# Side-chain replacements in a minibinder against the copper chaperone PCu(A)C

This site on PCu(A)C, a copper chaperone from Pseudomonadota, poses a mixed chemical problem. Its strands expose flexible, nonpolar methionines close to arginines, glutamine-bearing loops and open backbone groups. A binder has to cover the oily surface while accommodating its polar neighbors.

Target sequence: MKFPTPLVRFTRAALPALLLSAGLAQAQVVVTGQWVRATVAQQKSTGAFMQLKSPTAVKLVSVSSPAAGVAEVHEMAMDGSVMRMRPVPALEVPANKPVELKPGSYHVMLMDLKKPIQDGEVVPLTLVFEDAAKNRQTVQVTAQARSLNRAAAPASGAKDPHAGHGDHKH

Starting minibinder, 66 residues: MSEFEVLSRLAKRALDDARRNPGDEDARDAIYVMFLNLQYLYDNGKPGFEDILRELQDFIRRYESQ

Predicted starting complex, target first:
């Protein structure tokens, strides 16, 4: 007679793994729609664009990428009749209000590019946010590089009363 | 071709595309992206972009005034 085999008692060894997930209950900035303008070899800089949304008010205080020697938030804005561009050391992200970084407004300027950025290339970005208490949150994302060359532009303006000779067809 | 010639041609092409395609957001975005690139070079001492930057400014001013 053999001893009974008690086997299948339980495999409760998985319980300790649940403790590791409890540390992520922070209000986190969400980065969406991120892309980088692809370059030709002669371009030493380009723009990165995205949407930022945060459940709490924060400031974007730092950007970096291994693709560039320097990365900064810049603003393009009309000053009277002149478009101006200047650095923004800290970009405000109000609670629950999307902030768009897009051409013609806020954007990330990638400067001193290490090499041309090819269409379809994946560009890592590291963003550092700071709340009112000076707590910092680091968000790492990837942005896809794209060319703005459009093959099929709509001909919506072809019927303008003073339209030129628009031979562009769809 | 030189850096100036290549970048000037790209900017002219973007201007032509945006003029032929009013309301195309990608064509407009290309204008702003060319402006930020050329303005950066100009601000860092690269000469020769004054006329093309003025063309980009004129387009942006007309667009922003709509």
């Amino acid at each position: 007679m053999k001893f009974p085999t008690p086997l299948v008692r339980f495999t409760r060894a998985a319980l300790p793994a649940l403790l590791l997930s409890a540390g992520l209950a922070q209000a986190q900035v969400v980065v969406t729609g991120q892309w980088v303008r692809a370059t030709v070899a002669q371009q030493k800089s380009t723009g990165a664009f995205m949407q930022l949304k945060s459940p709490t008010a924060v400031k974007l205080v730092s950007v970096s990428s291994p693709a560039a020697g320097v990365a900064e938030v810049h603003e393009m804005a009309m000053d009277g009749s002149v478009m101006r561009m200047r650095p923004v050391p800290a970009l405000e992200v109000p609670a629950n209000k999307p902030v768009e970084l897009k051409p013609g407004s806020y954007h990330v300027m990638l400067m001193d590019l290490k090499k041309p950025i090819q269409d379809g290339e994946v560009v890592p970005l590291t963003l550092v946010f700071e709340d009112a208490a000076k707590n910092r949150q680091t968000v790492q994302v990837t942005a896809q590089a794209r060319s703005l060359n459009r093959a099929a532009a709509p001909a919506s303006g072809a019927k303008d009363p003073h339209a030129g000779h628009g031979d562009h067809k769809h | 071709m030189s850096e100036f010639e290549v970048l000037s041609r790209l900017a002219k092409r973007a201007l032509d595309d945006a003029r032929r395609n009013p309301g195309d957001e990608d064509a407009r975005d290309a204008i702003y992206v060319m402006f930020l690139n050329l303005q950066y070079l100009y601000d860092n001492g690269k000469p020769g972009f004054e006329d093309i930057l003025r063309e980009l400014q004129d387009f942006i001013r007309r667009y922003e005034s709509q």

All structures and binding outcomes here are computed, not measured.

Initially, binder helix 2 lies across target F49, M76, P103 and M109. Helix 1 meets the target loop around Q42, and helix 3 meets target M78 and M83. Each variant is made from and compared with the reference, the best design so far. Residues belong to the binder unless marked as the target's.

## 1. D26Y and D29M

The predicted affinity of this variant comes out far behind the reference. D26 originally forms a salt bridge with target R146, and D29 rests against target P103. Losing the charge pair may contribute, but the variant has no reliable pose, and neither replacement is tested alone.

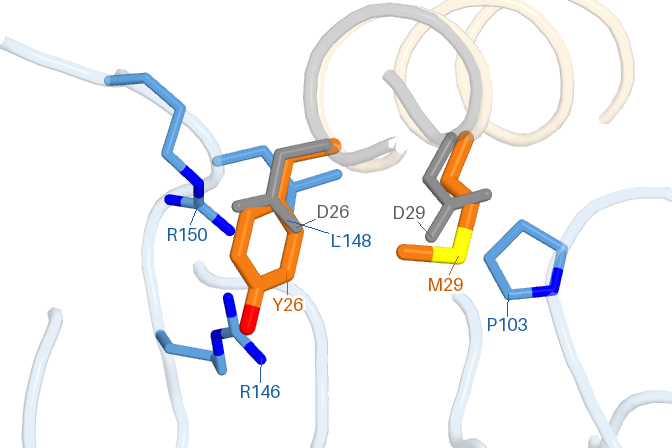
D26Y and D29M laid onto the reference pose near target P103 and R146, with old side chains gray, new ones orange and target residues blue. Only one of the repeated predictions is pictured each time, with dashes for its possible hydrogen bonds; the text counts only contacts that most of the models share.

## 2. N37S

The computed effect of N37S on binding is neutral. N37 hydrogen-bonds to target S45, and the shorter serine bonds to that residue's backbone, apparently an adequate substitute. The reference keeps N37.

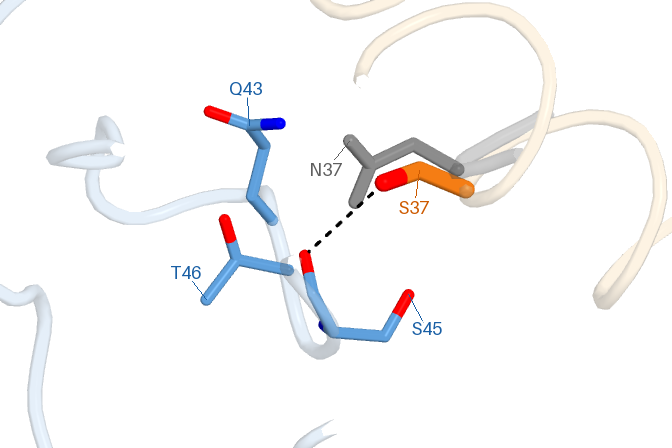
N37S beside target Q43, S45 and T46.

## 3. Y32E and F35L

The modelled effect of this pair is highly detrimental, and no dependable pose emerges. In the reference, Y32 covers target M76, P103 and G104, while F35 meets target M76 and M83. Removing both rings and bringing a charge to this largely nonpolar patch probably undermines the packing.

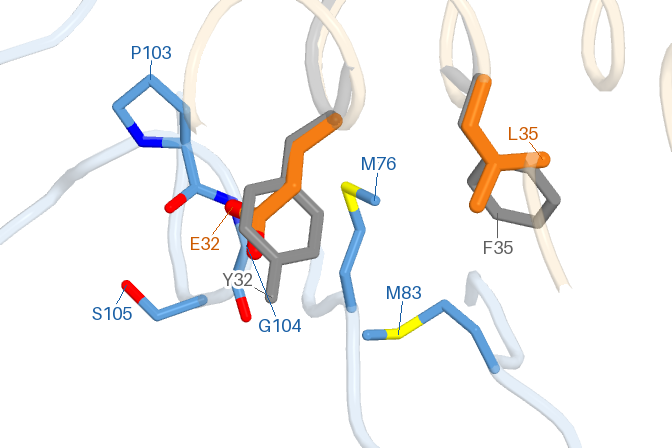
Y32E and F35L laid onto the reference pose near target M76, M83 and P103.

## 4. E3F and F35M

The model says these replacements weaken the interface. F3 reaches target Q43 as well as Q42, and M35 retains target M76 and M83. However, the binder shifts, separating L7 from target Q42, Y32 from target M76 and E64 from target M78. These losses may outweigh the new contact.

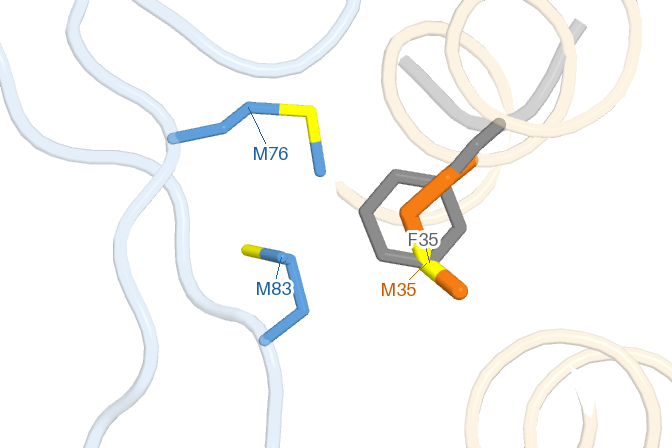
F35M beside target M76 and M83.

## 5. Q57L

In predicted affinity, Q57L falls behind the reference. Leucine still touches target M83, but its side chain cannot make glutamine's hydrogen bond to that residue's backbone, a likely cause of the decline. The pose also moves, and E64 leaves target M78.

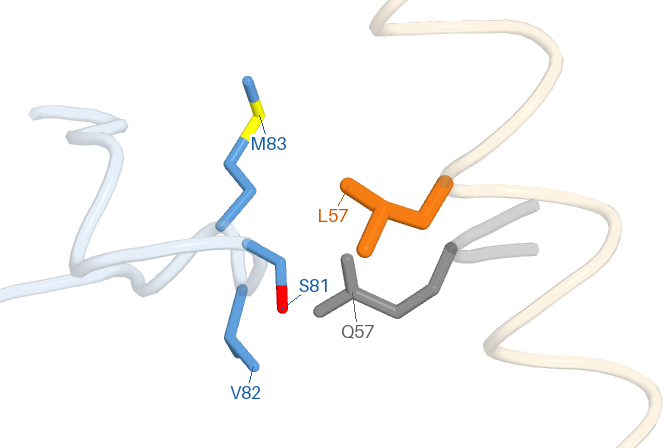
Q57L beside target S81, V82 and M83.

## 6. L7I and L10R

The expected effect on binding is strongly negative. L7 normally lies against target Q42 and Q43, and L10 against target V40. A charged arginine may suit that valine poorly, though the variant cannot be placed reliably and either replacement could be responsible.

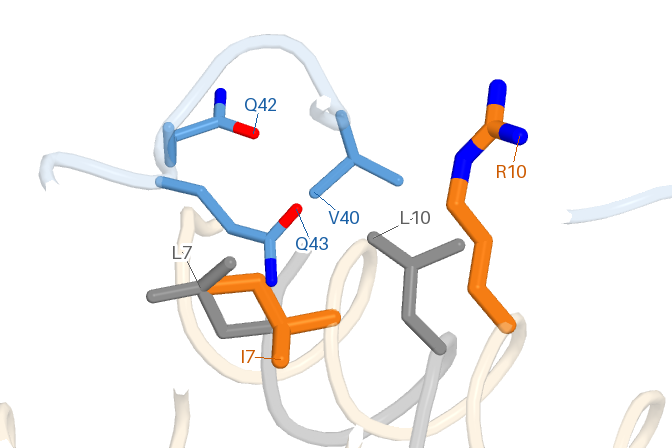
L7I and L10R with target V40, Q42 and Q43.

## 7. V33I

The computed effect of V33I is favorable, and this variant becomes the reference. Both side chains sit against target R37, F49 and P103. Isoleucine's extra carbon plausibly fills that space more fully, even though L7 loses contact with target Q42.

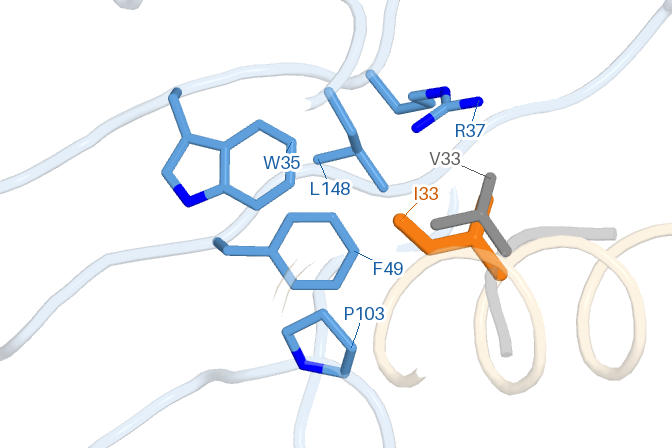
V33I among target W35, R37, F49 and P103.

## 8. D24N and D26S

According to the model, this pair leaves binding about unchanged, and it is not retained. Loop position 24 has no stable target contact in either form. D26 only grazes target L148 and N149 in the current reference, so serine, which makes no lasting contact, seems to give up little.

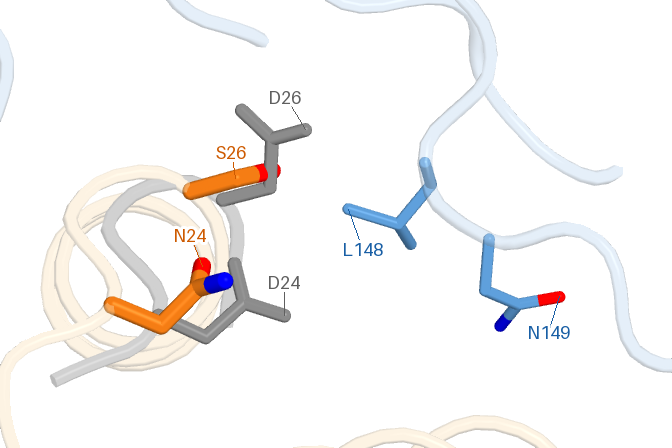
D24N and D26S near target L148 and N149.

## 9. Y32H and F49Y

This variant's predicted affinity trails the reference by a wide margin. H32 keeps tyrosine's partners, target M76, P103 and G104, and binder position 49 stays out of steady contact. R61 gains a hydrogen bond to the target S81 backbone while E64 loses target M78. These small differences do not explain the large drop.

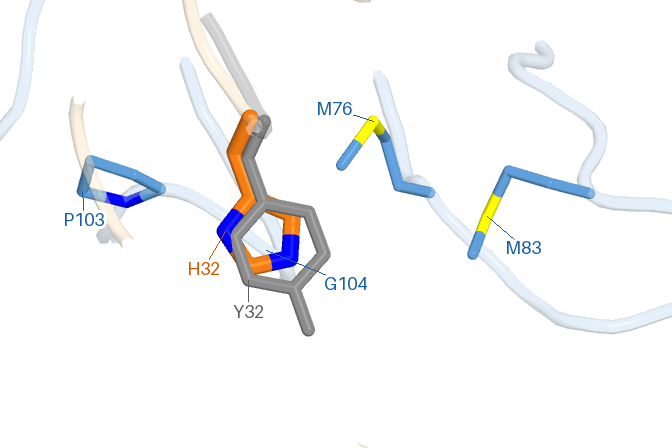
Y32H beside target M76, P103 and G104.

## 10. I60L

The modelled effect of I60L on binding is negative. Leucine preserves the contact with target M83, while L36 gains target M85 and R61 bonds to the target S81 backbone. The contacts offer no clear cause, although the different branching may fit less well.

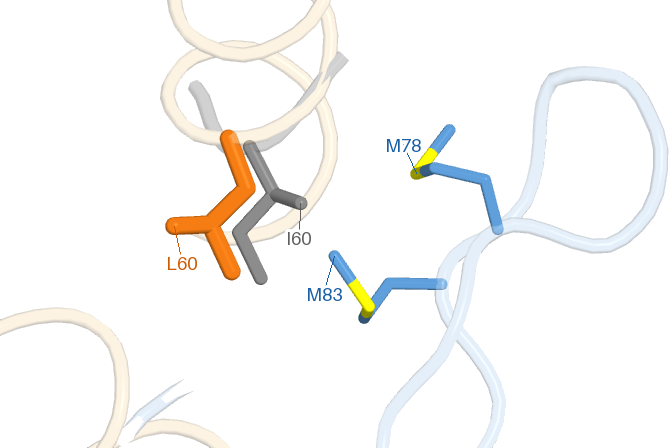
I60L beside target M78 and M83.

## 11. Y32F and I33V

Together, these replacements are predicted to be detrimental. F32 still covers target M76, P103 and G104, and V33 still meets target R37, F49 and P103. Reversing the earlier gain at position 33 could account for the decline, so the value of the tyrosine hydroxyl remains unresolved.

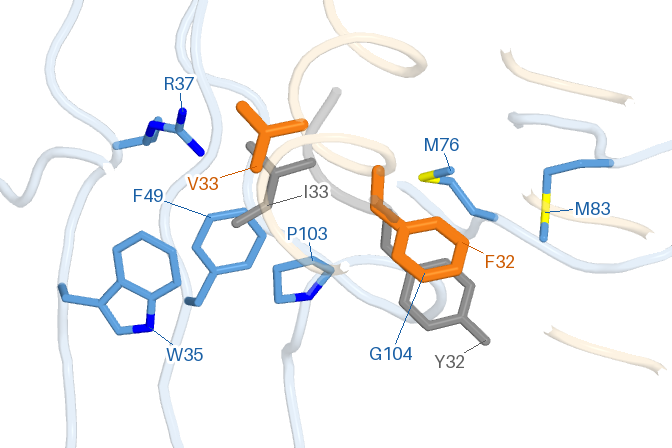
Y32F and I33V with target R37, F49, M76 and P103.

## 12. I33F and L38A

The model indicates that this pair greatly weakens the interface, leaving no trustworthy pose. Phenylalanine may be too bulky for the space I33 occupies against target R37, F49 and P103. L38 has no regular target partner, but trimming it could loosen the binder's own fold.

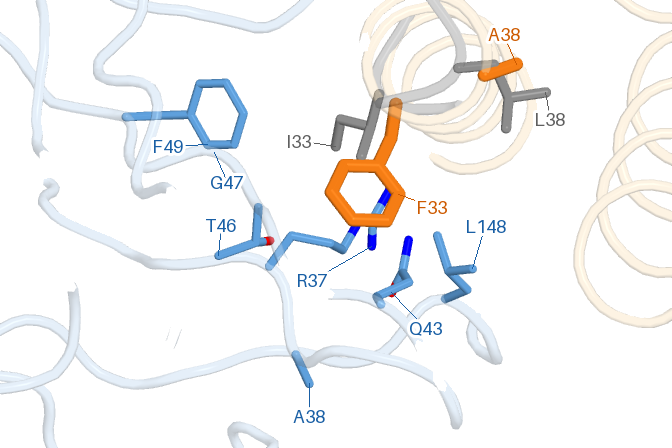
I33F and L38A near target R37, F49 and L148.

## 13. L36M and Q57N

The computed affinity of this variant comes out ahead, and both replacements are carried forward. Flexible M36 keeps leucine's contacts with target M76, H107 and M109 and adds target F49 and M85. N57 preserves the hydrogen bond to the target M83 backbone, adds another to the target S81 backbone, and moves its packing from target M83 to V82. I60 takes over from E64 against target M78. Either replacement, or both, may supply the gain.

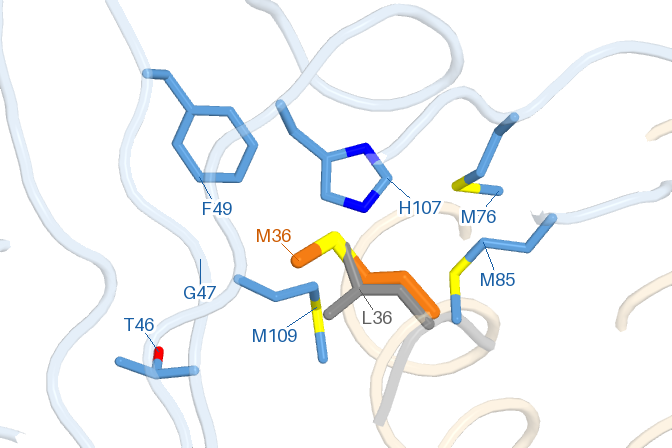
L36M among target F49, M76, M85, H107 and M109.

## 14. M34Q

The predicted effect of M34Q is negative. M34 has no persistent target contact, whereas glutamine hydrogen-bonds to target Q43. The binder also repositions, bringing helix 1 against target V82 and M83. V6 leaves target Q42, and N57 loses its backbone bonds to target S81 and M83, apparently costing more than the new contacts return.

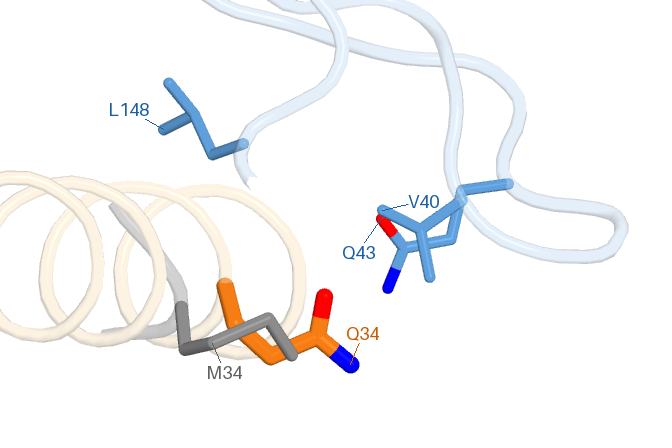
M34Q near target V40, Q43 and L148.

## 15. I60Y

I60Y is expected to be very detrimental to binding. I60 spans target M78 and M83, but tyrosine retains only the latter, and M36 loses target M76. The large ring probably fits poorly among these methionines.

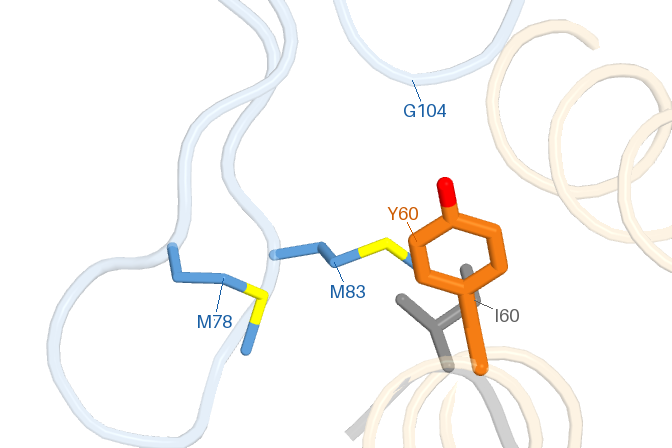
I60Y beside target M78, M83 and G104.

## 16. R20I and N57L

The model says this pair sharply weakens the interface. Position 20 engages the target in neither form. L57 lies against target M78 and M83 but forfeits the backbone bonds to target S81 and M83, while I60 loses target M78 and Q39 loses target M85. As with Q57L, lost hydrogen bonding is a plausible cause, though R20I may contribute.

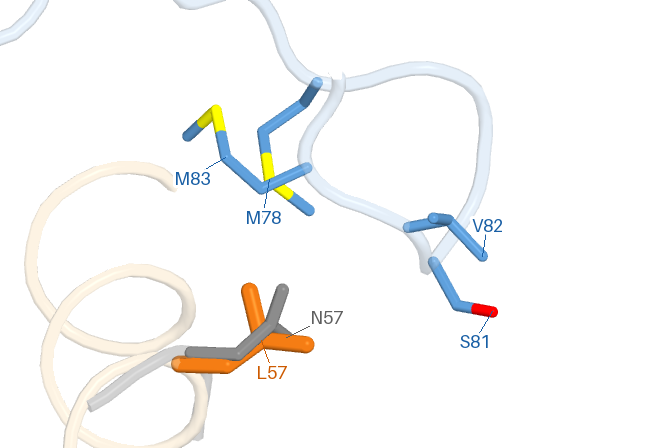
N57L beside target M78, S81, V82 and M83.

## 17. R13P

In predicted affinity, R13P comes out even with the reference, which keeps R13. Neither residue contacts the target consistently. Proline usually strains a helix, and new E3 contacts with target Q42, Q43 and the K44 backbone might offset such a cost.

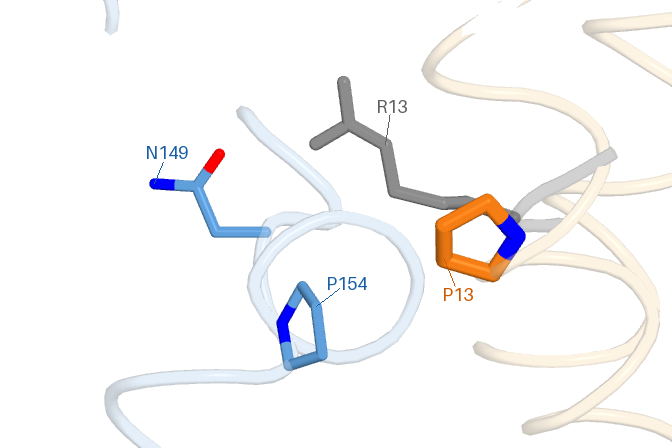
R13P near target N149 and P154.

## 18. L7N and M34E

The computed effect of this pair is positive, and both replacements are kept. N7 exchanges leucine's packing against target Q43 for a hydrogen bond to the target Q42 backbone. E34 forms a salt bridge with target R37, which neither the unengaged methionine nor neutral glutamine can make. L10, Y40 and R61 also gain contacts with target Q43, K44 and M78, respectively. Both new polar interactions may help, but their contributions are not separated.

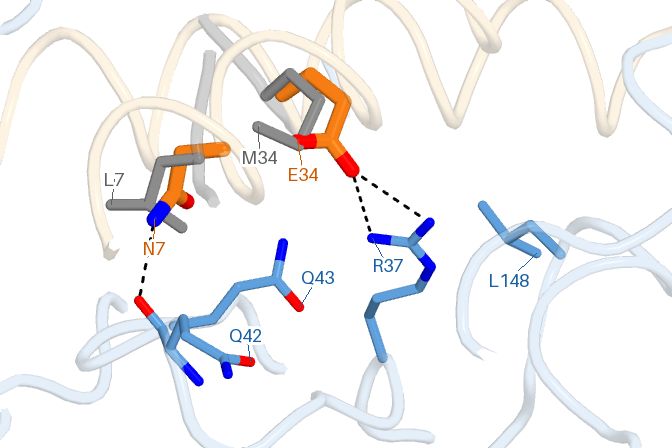
L7N and M34E with target R37, Q42 and Q43.

## Final design

The best design carries L7N, V33I, M34E, L36M and Q57N. It is predicted to bind far better than the starting design, with a confidently modelled interface.

Final sequence: MSEFEVNSRLAKRALDDARRNPGDEDARDAIYIEFMNLQYLYDNGKPGFEDILRELNDFIRRYESQ

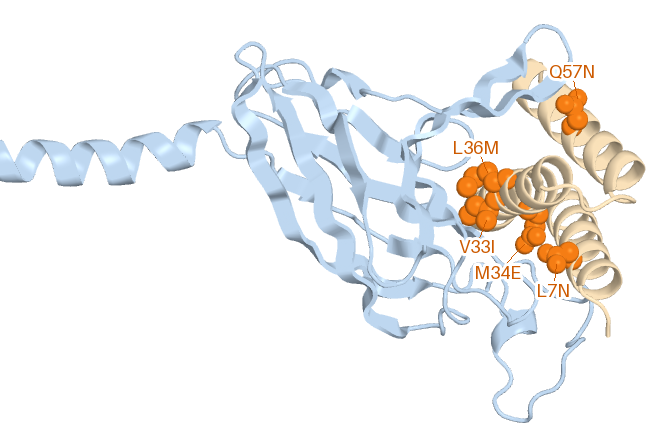
The final complex, with the target pale blue, the binder pale orange and side chains that differ from the start as orange spheres.

## What the target favors

The predictions favor a nonpolar center on helix 2. It comprises isoleucine at 33 against target F49 and P103, aromatic Y32 and F35 around target M76, and methionine at 36 reaching target M85 and M109. Nearby, Y40 covers target M109 and M111 and hydrogen-bonds to target D112, although no variant tests it. On helix 3, isoleucine at 60 suits target M78 and M83 better than leucine or tyrosine does.

Around this center, the favored side chains are polar and have specific partners. Asparagines at 7 and 57 bond to the target backbone, asparagine or serine at 37 meets target S45, and glutamate at 34 pairs with target R37. D26 pairs with target R146 in the final model, though serine appears tolerated there. Support for N7, E34, M36 and N57 comes from paired replacements.

The predictions argue against leucine at 57 and glutamine at 34. With less certainty, because these changes come in pairs, they also disfavor replacing Y32 or F35, adding a ring at 33, placing arginine at 10, and putting bulky residues at 26 and 29.